The surface this antibody covered was a patch of short helices and neighboring loops, where hydrophobic side chains lay among charged and polar ones. It belonged to a DUF7683 domain-containing protein from Kitasatospora.

The target sequence: MIWVVLGFNRSDDELVVEWTLPPSFDEASAAELVGPWPDLIGSSFPLSDDQLPVIEELIGVKADGAQVSYFLEAQQGQHEVRSPRQST

The starting antibody, a pair of heavy-chain and light-chain variable domains: VH: EVQLVQSGAEVKKPGESLKISCKGSGYEFDFSSTGWVRQMPGKGLEWMGLIFPYLSITEYSPSFQGQVTISADKSITTAYLQWSSLKASDTAMYYCARWRVLDDEPGHSWGQGTLVTVSS VL: DIVMTQTPLSSPVTLGQPASISCRSSQSLLRLLVNPLFSWLQQRPGQPPRLLIYEASKKESGVPDRFSGSGAGTDFTLKISRVEAEDVGVYYCMQRLSGIHTFGGGTKVEIK

In silico complex, binder last:
């Protein structure tokens, strides 16, 4: 189980970012960041302007929230592109 | 002003335990990674690991996994590096650092260093 | 495992003359939409390291204009246009790709 942040270009919905989170980022870390949802594994969660900075500081990256929409999800090491969660 | 202030120099014997500290101030400690860096005498810099307190995340370099413990106390904005049993090869300068990417305050802040000497 | 290789290991320089330091990454540091997290550090004798250049080419606040960084991918360069006595020390490159921090071996700049 790995956790990733996927970024989709707002203009064309193309996948343009894939950031792998550290191995110590687990289900409890995800619940702290986006909430303890029943579908925390298996769904993709949009990261708000308040949540993105936590990821940026954790892994030392800069997001471009104006051009890119970012989503948190768990993966099992397969190269799958998941549809963004529509509403939560 | 961002500051990292480390505990004082230590002279220890092999087999003894040790816990050194790094107190951060002037920033949101919980939302920053605090890293530890070793510099053996006359050698370069080696990244040991980090702690990110907000998410309770601790990461170690593979070379240091199981050799040291990194922890933090959020209430006093302090990170720790500790050994359960020191070796003579642990003799080194140890730095803590806050690596910052997205803070409006520019820069990457380093502590002053803690010299640890381990000799029989 | 990313290895950062610095050259030269030692750079004796006449005061007022330029110095150039190279760092090569064993893997490309390029990412989608993100500038490389590549930095240059300076460690003066007896002092902790300090940040000079971040994102390969951006100067940290308070860093003199004589310092400049360039490069992308696997090859990065730090230049000092006119070395001053205060520039003596060891310079390290550093990267943060994939959550792992790696330092180069260091380049010692000294006045000859």
């Amino acid at each position: 189980m790995i956790w990733v942040v996927l970024g989709f270009n707002r203009s064309d919905d193309e996948l343009v970012v894939e950031w792998t989170l550290p191995p110590s980022f687990d289900e409890a870390s995800a619940a702290e960041l986006v909430g303890p949802w029943p579908d925390l594994i298996g769904s993709s969660f949009p990261l708000s302007d308040d949540q993105l900075p936590v990821i940026e500081e954790l892994i030392g990256v800069k997001a471009d929230g104006a051009q890119v929409s970012y989503f948190l999800e768990a993966q099992q090491g397969q190269h799958e592109v998941r549809s963004p969660r529509q509403s939560t | 002003e961002v500051q990292l202030v480390q505990s004082g120099a230590e002279v220890k014997k092999p087999g003894e335990s040790l816990k050194i500290s790094c107190k951060g101030s002037g920033y949101e400690f919980d939302f920053s990674s605090t890293g530890w860096v070793r510099q053996m005498p006359g050698k370069g810099l080696e990244w040991m690991g980090l702690i990110f307190p907000y998410l309770s995340i601790t990461e170690y370099s593979p070379s240091f996994q199981g050799q040291v413990t990194i922890s933090a106390d959020k209430s006093i904005t302090t990170a720790y590096l500790q050994w359960s049993s020191l070796k003579a090869s642990d003799t080194a300068m140890y730095y803590c650092a806050r690596w910052r990417v997205l803070d409006d305050e520019p820069g990457h802040s380093w502590g002053q260093g803690t010299l640890v000497t381990v000799s029989s | 495992d990313i290895v950062m290789t610095q050259t030269p290991l030692s750079s004796p320089v006449t005061l007022g003359q330029p110095a150039s330091i190279s760092c090569r990454s064993s893997q490309s540091l390029l990412r989608l939409l993100v500038n490389p997290l590549f930095s240059w550090l300076q460690q003066r004798p007896g002092q902790p390291p300090r940040l000079l250049i971040y994102e390969a080419s951006k100067k940290e606040s308070g860093v003199p204009d004589r310092f400049s960084g360039s490069g992308a991918g696997t090859d990065f360069t730090l230049k000092i246009s006119r070395v001053e006595a205060e520039d003596v020390g060891v310079y390290y490159c550093m990267q943060r790709l994939s959550g792992i921090h790696t330092f180069g071996g260091g380049t010692k700049v000294e006045i000859k």

Residues are numbered sequentially along each chain, not by an antibody scheme. Every structure and binding outcome here was predicted by computer, and none was measured. Each mutant was made from the best design so far, the baseline, and compared with it.

The first change was heavy-chain L102R, in the CDR-H3 loop, where the leucine rested against target Glu56 and hydrogen-bonded through its backbone to target Glu57. The mutant was predicted to bind about as well as before, so leucine stayed. Arginine only grazed Glu57, which suggested that the original contacts were dispensable at this stage.

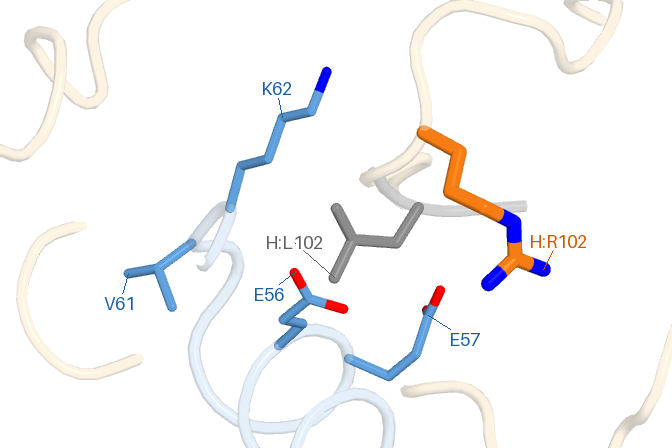
Heavy-chain L102R, with the old side chain in gray, the new one in orange, and target Glu56, Glu57, Val61 and Lys62 in blue. In every panel, a dashed line is a polar contact in that particular model; a bond that most other predictions lack is treated as absent in the text.

Next door, heavy-chain D103T replaced an aspartate that had no lasting contact with the target. With threonine present, predicted binding was diminished, and the change was dropped. The mutant could not be placed reliably on the target. Aspartate may have supported the loop's shape, but the contacts offered no explanation.

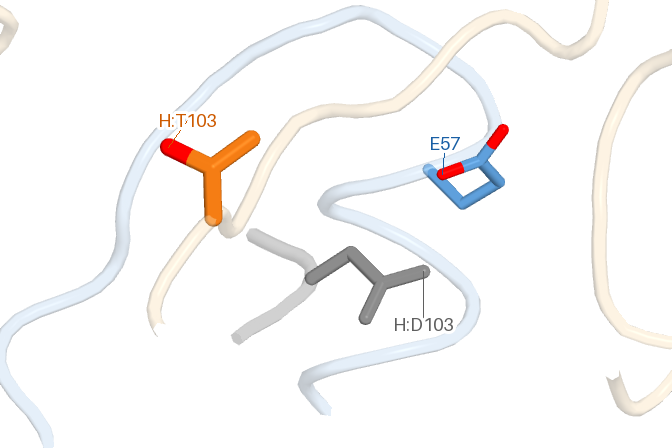
Heavy-chain D103T, shown with target Glu57.

In CDR-H1, heavy-chain F31T exchanged an aromatic ring lying against target Val54 for a small polar side chain. This was predicted to enhance affinity, and it became the baseline. Threonine merely brushed target Glu57, so the benefit may have come from removing bulk and letting nearby loops settle.

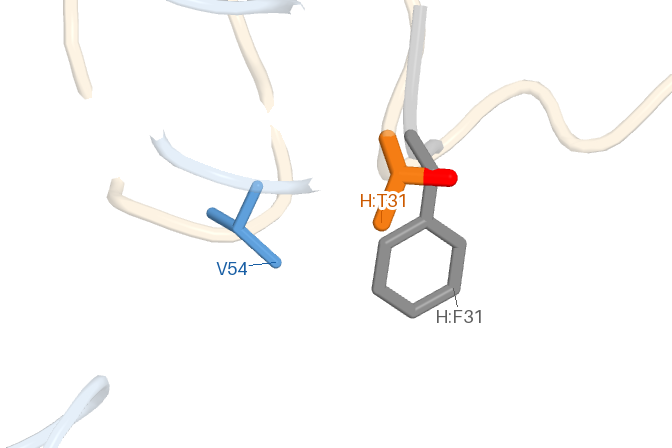
Heavy-chain F31T beside target Val54.

Heavy-chain V101L lengthened a CDR-H3 residue that touched target Glu57, Gly60 and Lys62 and made a backbone hydrogen bond to Glu57. The prediction was a far worse binder, so valine remained. Leucine kept only the Gly60 contact, and heavy-chain Tyr54 came away from target Glu32. The shorter valine probably fitted more easily this close to the target's backbone.

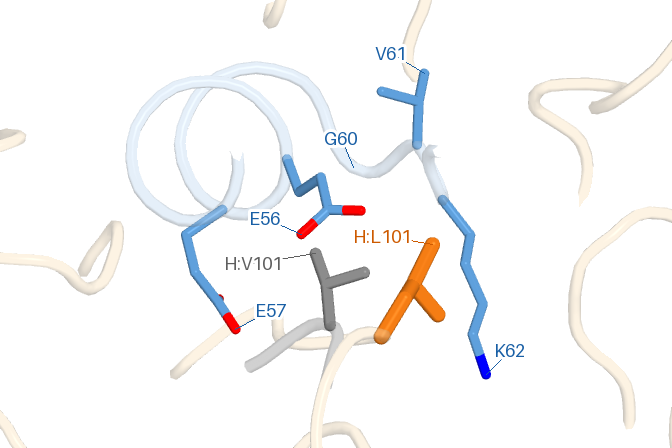
Heavy-chain V101L among target Glu56, Glu57, Gly60, Val61 and Lys62.

Light-chain L97W put a large ring in CDR-L3, replacing a leucine with no consistent target partner. Binding-wise, the mutant was computed to be essentially unchanged, and it was not adopted. Tryptophan found no regular partner either, so its extra surface apparently went unused.

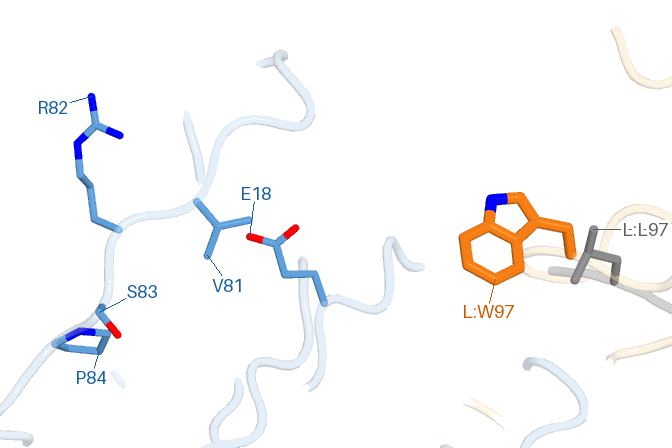
Light-chain L97W with target Glu18 and the stretch from Val81 to Pro84.

Heavy-chain E59V altered a CDR-H2 glutamate that leaned on target Pro22 and hydrogen-bonded to the side chain and backbone of target Ser24. The result was a large decrease in predicted binding, and glutamate was retained. Valine still reached Pro22, but its hydrocarbon side chain could not bond to Ser24, the likely cause. Heavy-chain Tyr54 and Val101 also lost touch with target Glu32 and Lys62, respectively.

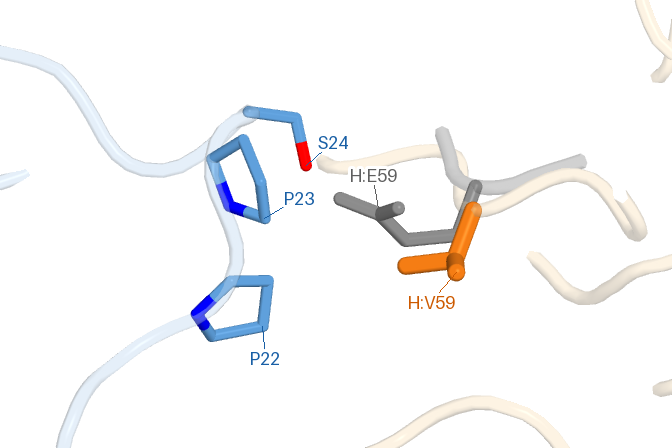
Heavy-chain E59V next to target Pro22, Pro23 and Ser24.

Heavy-chain E59N offered target Pro22 and Ser24 a shorter, neutral amide in place of the same glutamate. This mutant was expected to bind far worse and was set aside. No dependable binding arrangement emerged. Asparagine can form hydrogen bonds, so polarity alone seemed insufficient without glutamate's reach or charge.

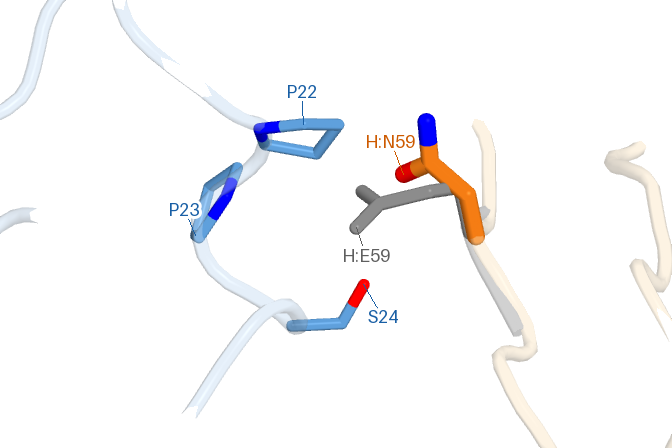
Heavy-chain E59N laid onto the earlier design's pose, with target Pro22, Pro23 and Ser24.

In CDR-L1, light-chain R31W replaced an arginine that did not regularly meet the target. With tryptophan there, modelled binding appeared weaker, and arginine stayed. The ring did reach target Trp19, Val61 and Pro84, which left the decline unexplained. Touching more of the target was no guarantee of a better design.

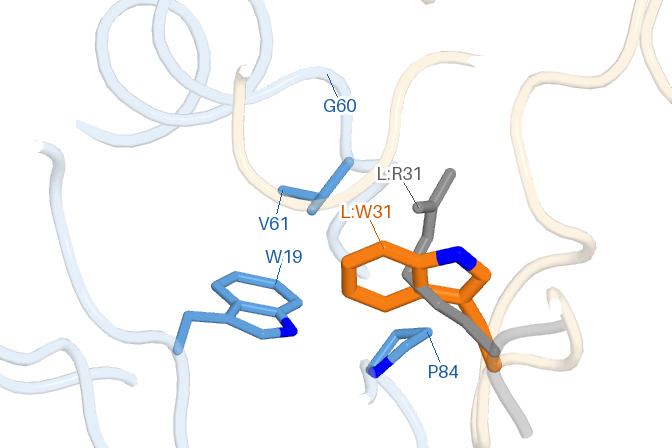
Light-chain R31W with target Trp19, Gly60, Val61 and Pro84.

Heavy-chain R100V removed a positive charge from CDR-H3, where the arginine made only glancing contact with target Glu57. Compared with the baseline, it was predicted to reduce affinity and was discarded. Valine likewise skimmed Glu57, while heavy-chain Val101 lost its contact with target Lys62. Arginine may have supplied an attraction to the glutamate that did not require tight packing.

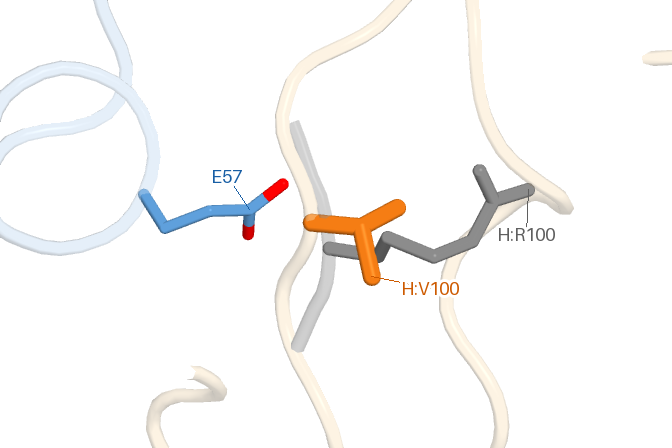
Heavy-chain R100V near target Glu57.

Back in CDR-H2, heavy-chain F52L changed a phenylalanine seated against target Val54, Glu57 and Leu58. It came out as a much poorer binder in the prediction, so the ring stayed. The mutant's position on the target was uncertain. Leucine is also hydrophobic, but it probably could not replace a broad, flat face against this helix.

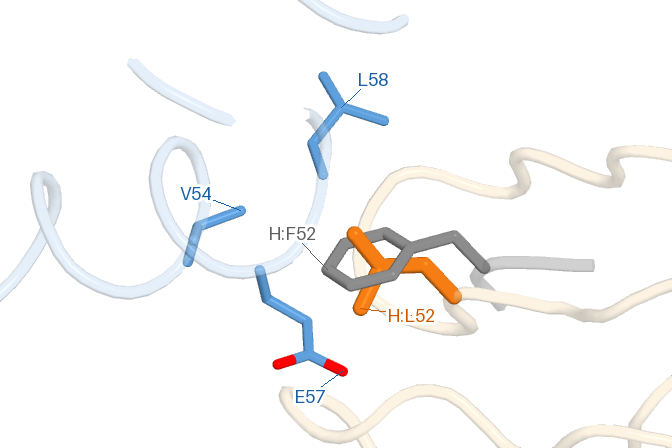
Heavy-chain F52L with target Val54, Glu57 and Leu58.

Heavy-chain E59S put a small hydroxyl side chain where glutamate met target Pro22 and bonded to target Ser24. Predicted binding was severely impaired, and the baseline stood. As with asparagine, there was no trustworthy model of the complex. Serine, like the other replacements here, was shorter and uncharged, so length, charge or both could have mattered.

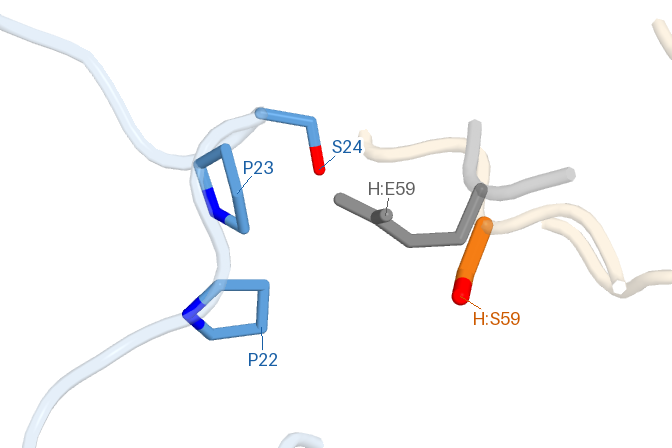
Heavy-chain E59S alongside target Pro22, Pro23 and Ser24.

Heavy-chain L55F enlarged a CDR-H2 leucine that contacted target Phe25, Glu32 and Val54. Computed affinity increased, and the change joined F31T in the baseline. Phenylalanine kept Phe25 and Val54 and, in place of Glu32, reached target Ser29, Leu33 and Leu58. Elsewhere, heavy-chain Leu102 picked up target Pro53, while heavy-chain Glu59 lost its bond to the backbone of target Ser24. Better filling of a mostly hydrophobic hollow between helices plausibly outweighed that loss.

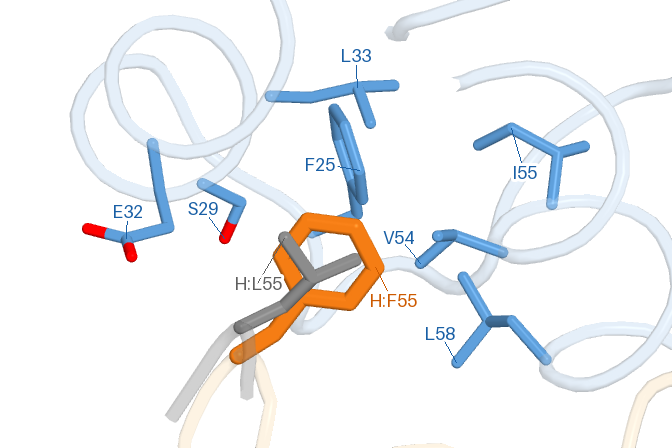
Heavy-chain L55F among target Phe25, Ser29, Glu32, Leu33, Val54 and Leu58.

Heavy-chain F52Y added a hydroxyl to the ring that lay on target Val54, Glu57 and Leu58. The mutant was predicted to bind far less well and was not kept. Tyrosine preserved those contacts and even hydrogen-bonded to the backbone of Val54, but the antibody shifted and heavy-chain Glu59 lost its remaining bond to target Ser24. Accommodating the hydroxyl seemed to cost more than the new bond returned.

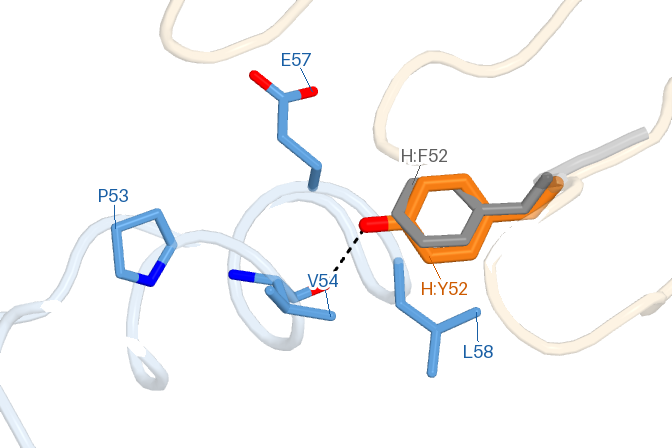
Heavy-chain F52Y with target Pro53, Val54, Glu57 and Leu58.

Light-chain G99F placed a ring at a CDR-L3 glycine that had no persistent target contact. In its presence, predicted binding was enhanced, and it was carried forward with heavy-chain F31T+L55F. Phenylalanine lay against target Pro22 and Pro23, the antibody repositioned, and heavy-chain Glu59 regained its bond to the backbone of target Ser24. Aromatic faces pair well with proline rings, so both the packing and the restored bond may have helped.

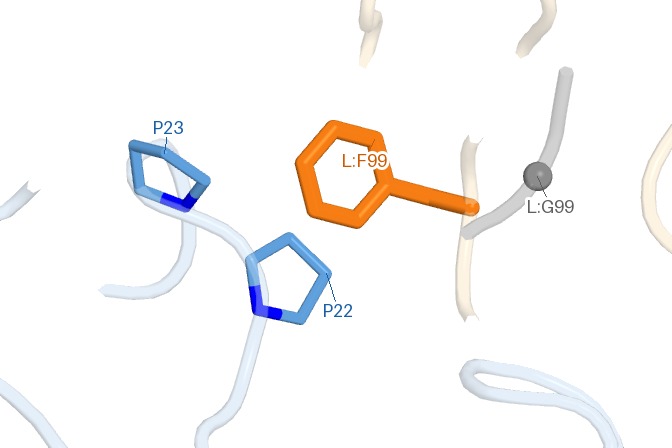
Light-chain G99F beside target Pro22 and Pro23.

Heavy-chain F55W enlarged the ring that by now touched target Phe25, Ser29, Glu32, Leu33, Val54 and Leu58. Against the baseline, it was predicted to reduce affinity sharply, so phenylalanine remained. Tryptophan kept those partners, added target Ile55 and bonded to the backbone of Ser29, while heavy-chain Ile57 gained target Pro22. However, the antibody moved, and heavy-chain Tyr54 lost its packing against target Glu32 and Leu33 and its bond to the Glu32 backbone. The hollow had probably been overfilled.

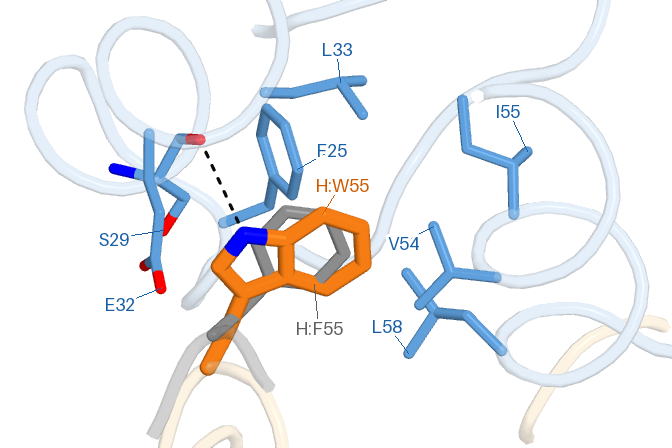
Heavy-chain F55W among target Phe25, Ser29, Glu32, Leu33, Val54, Ile55 and Leu58.

Heavy-chain V101L came up again on the newer baseline, where valine touched target Glu57 and Gly60 and bonded to Glu57 through its backbone. The computed verdict was a worse binder, and valine stayed. This time leucine kept the hydrogen bond and contacted target Gly60, Val61 and Lys62. Packing against Glu57 was lost in both attempts, hinting that valine's compact shape suited the spot.

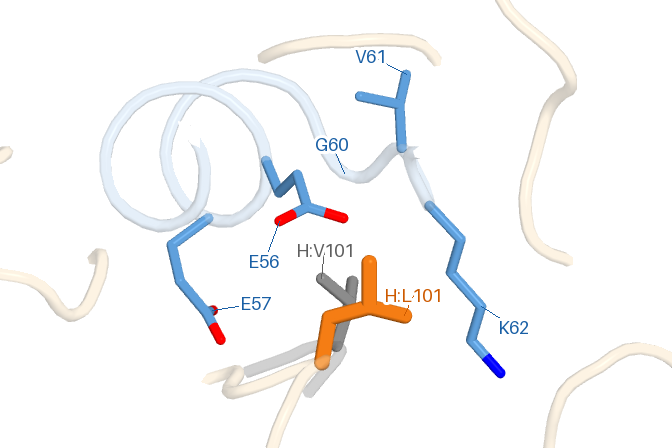
Heavy-chain V101L with target Glu56, Glu57, Gly60, Val61 and Lys62.

In CDR-H2, heavy-chain I57N swapped an isoleucine nestled against target Ser24, Phe25 and Leu58 for a polar residue of similar size. Modelled binding was badly impaired, and the change was rejected. Asparagine and the backbone of heavy-chain Thr58 both bonded to Ser24, but the Phe25 and Leu58 contacts vanished. The antibody also shifted, costing heavy-chain Tyr54 its bond to target Glu32 and heavy-chain Val101 its packing against target Glu57. New polar bonds apparently could not repay the lost hydrophobic fit.

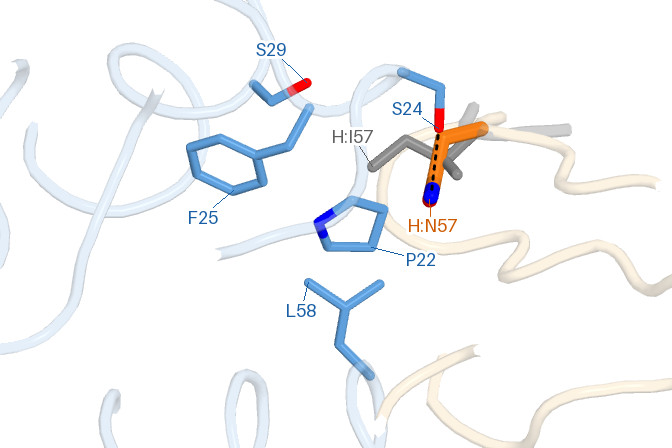
Heavy-chain I57N with target Pro22, Ser24, Phe25, Ser29 and Leu58.

Light-chain S98V replaced a CDR-L3 serine that sat against target Ile59. Predicted binding fell steeply, so serine was kept. Valine still touched Ile59, but heavy-chain Glu59 lost its contact with target Pro22 and its bond to the backbone of target Ser24. The branched side chain may have disturbed how the two antibody chains met that loop.

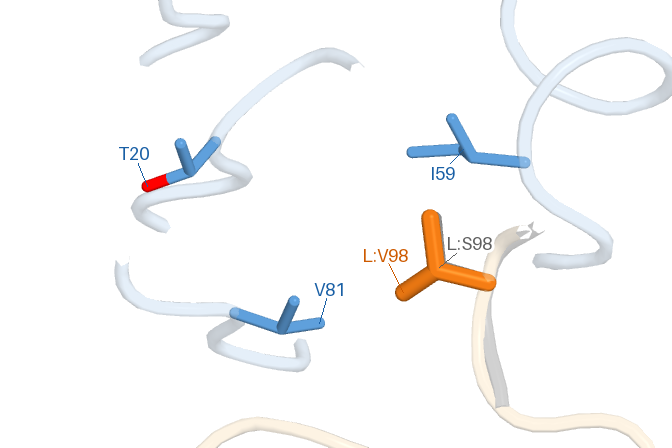
Light-chain S98V with target Thr20, Ile59 and Val81.

The best design overall combined heavy-chain F31T+L55F with light-chain G99F. It was predicted to bind far better than the starting antibody, and its interface was modelled with confidence.

Its sequence: VH: EVQLVQSGAEVKKPGESLKISCKGSGYEFDTSSTGWVRQMPGKGLEWMGLIFPYFSITEYSPSFQGQVTISADKSITTAYLQWSSLKASDTAMYYCARWRVLDDEPGHSWGQGTLVTVSS VL: DIVMTQTPLSSPVTLGQPASISCRSSQSLLRLLVNPLFSWLQQRPGQPPRLLIYEASKKESGVPDRFSGSGAGTDFTLKISRVEAEDVGVYYCMQRLSFIHTFGGGTKVEIK

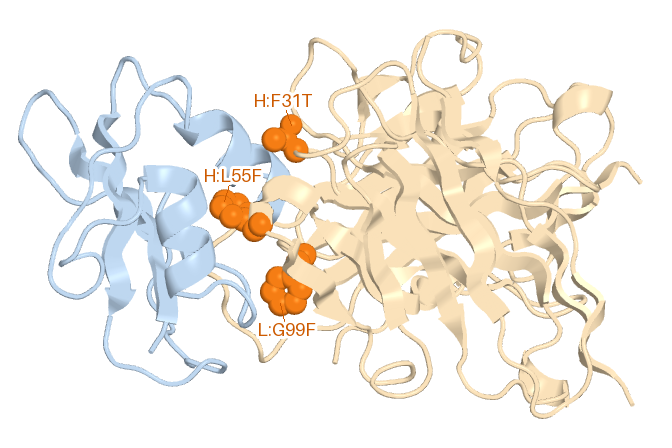
The whole final complex, with the target in pale blue, the antibody in pale orange and the side chains that differ from the start as orange spheres.

For this target, the predictions favored closely sized hydrophobic side chains in CDR-H2, covering target Phe25, Leu33, Val54 and Leu58. That meant heavy-chain Phe52 over leucine or tyrosine, Phe55 over leucine or tryptophan, and Ile57 over asparagine. Beside them, heavy-chain Tyr54 held target Glu32, and the small heavy-chain Thr31 was preferred to a ring.

At the target loop from Pro22 to Ser24, they favored the long, acidic heavy-chain Glu59 for hydrogen bonding, the aromatic light-chain Phe99 against the prolines, and the small light-chain Ser98 next to it. Around target Glu57, they favored the compact heavy-chain Val101 and the positive heavy-chain Arg100, which formed a salt bridge with that glutamate in the final model.

The changes to avoid were those that removed the acid facing target Ser24, traded hydrophobic packing for polarity, or added bulk that dislodged neighboring contacts. Even residues without a regular target partner, such as heavy-chain Asp103 and light-chain Arg31, could not be assumed free to change. Several mutants gained a hydrogen bond and still lost heavily in predicted binding, so each new contact had to be weighed against the fit of the whole interface.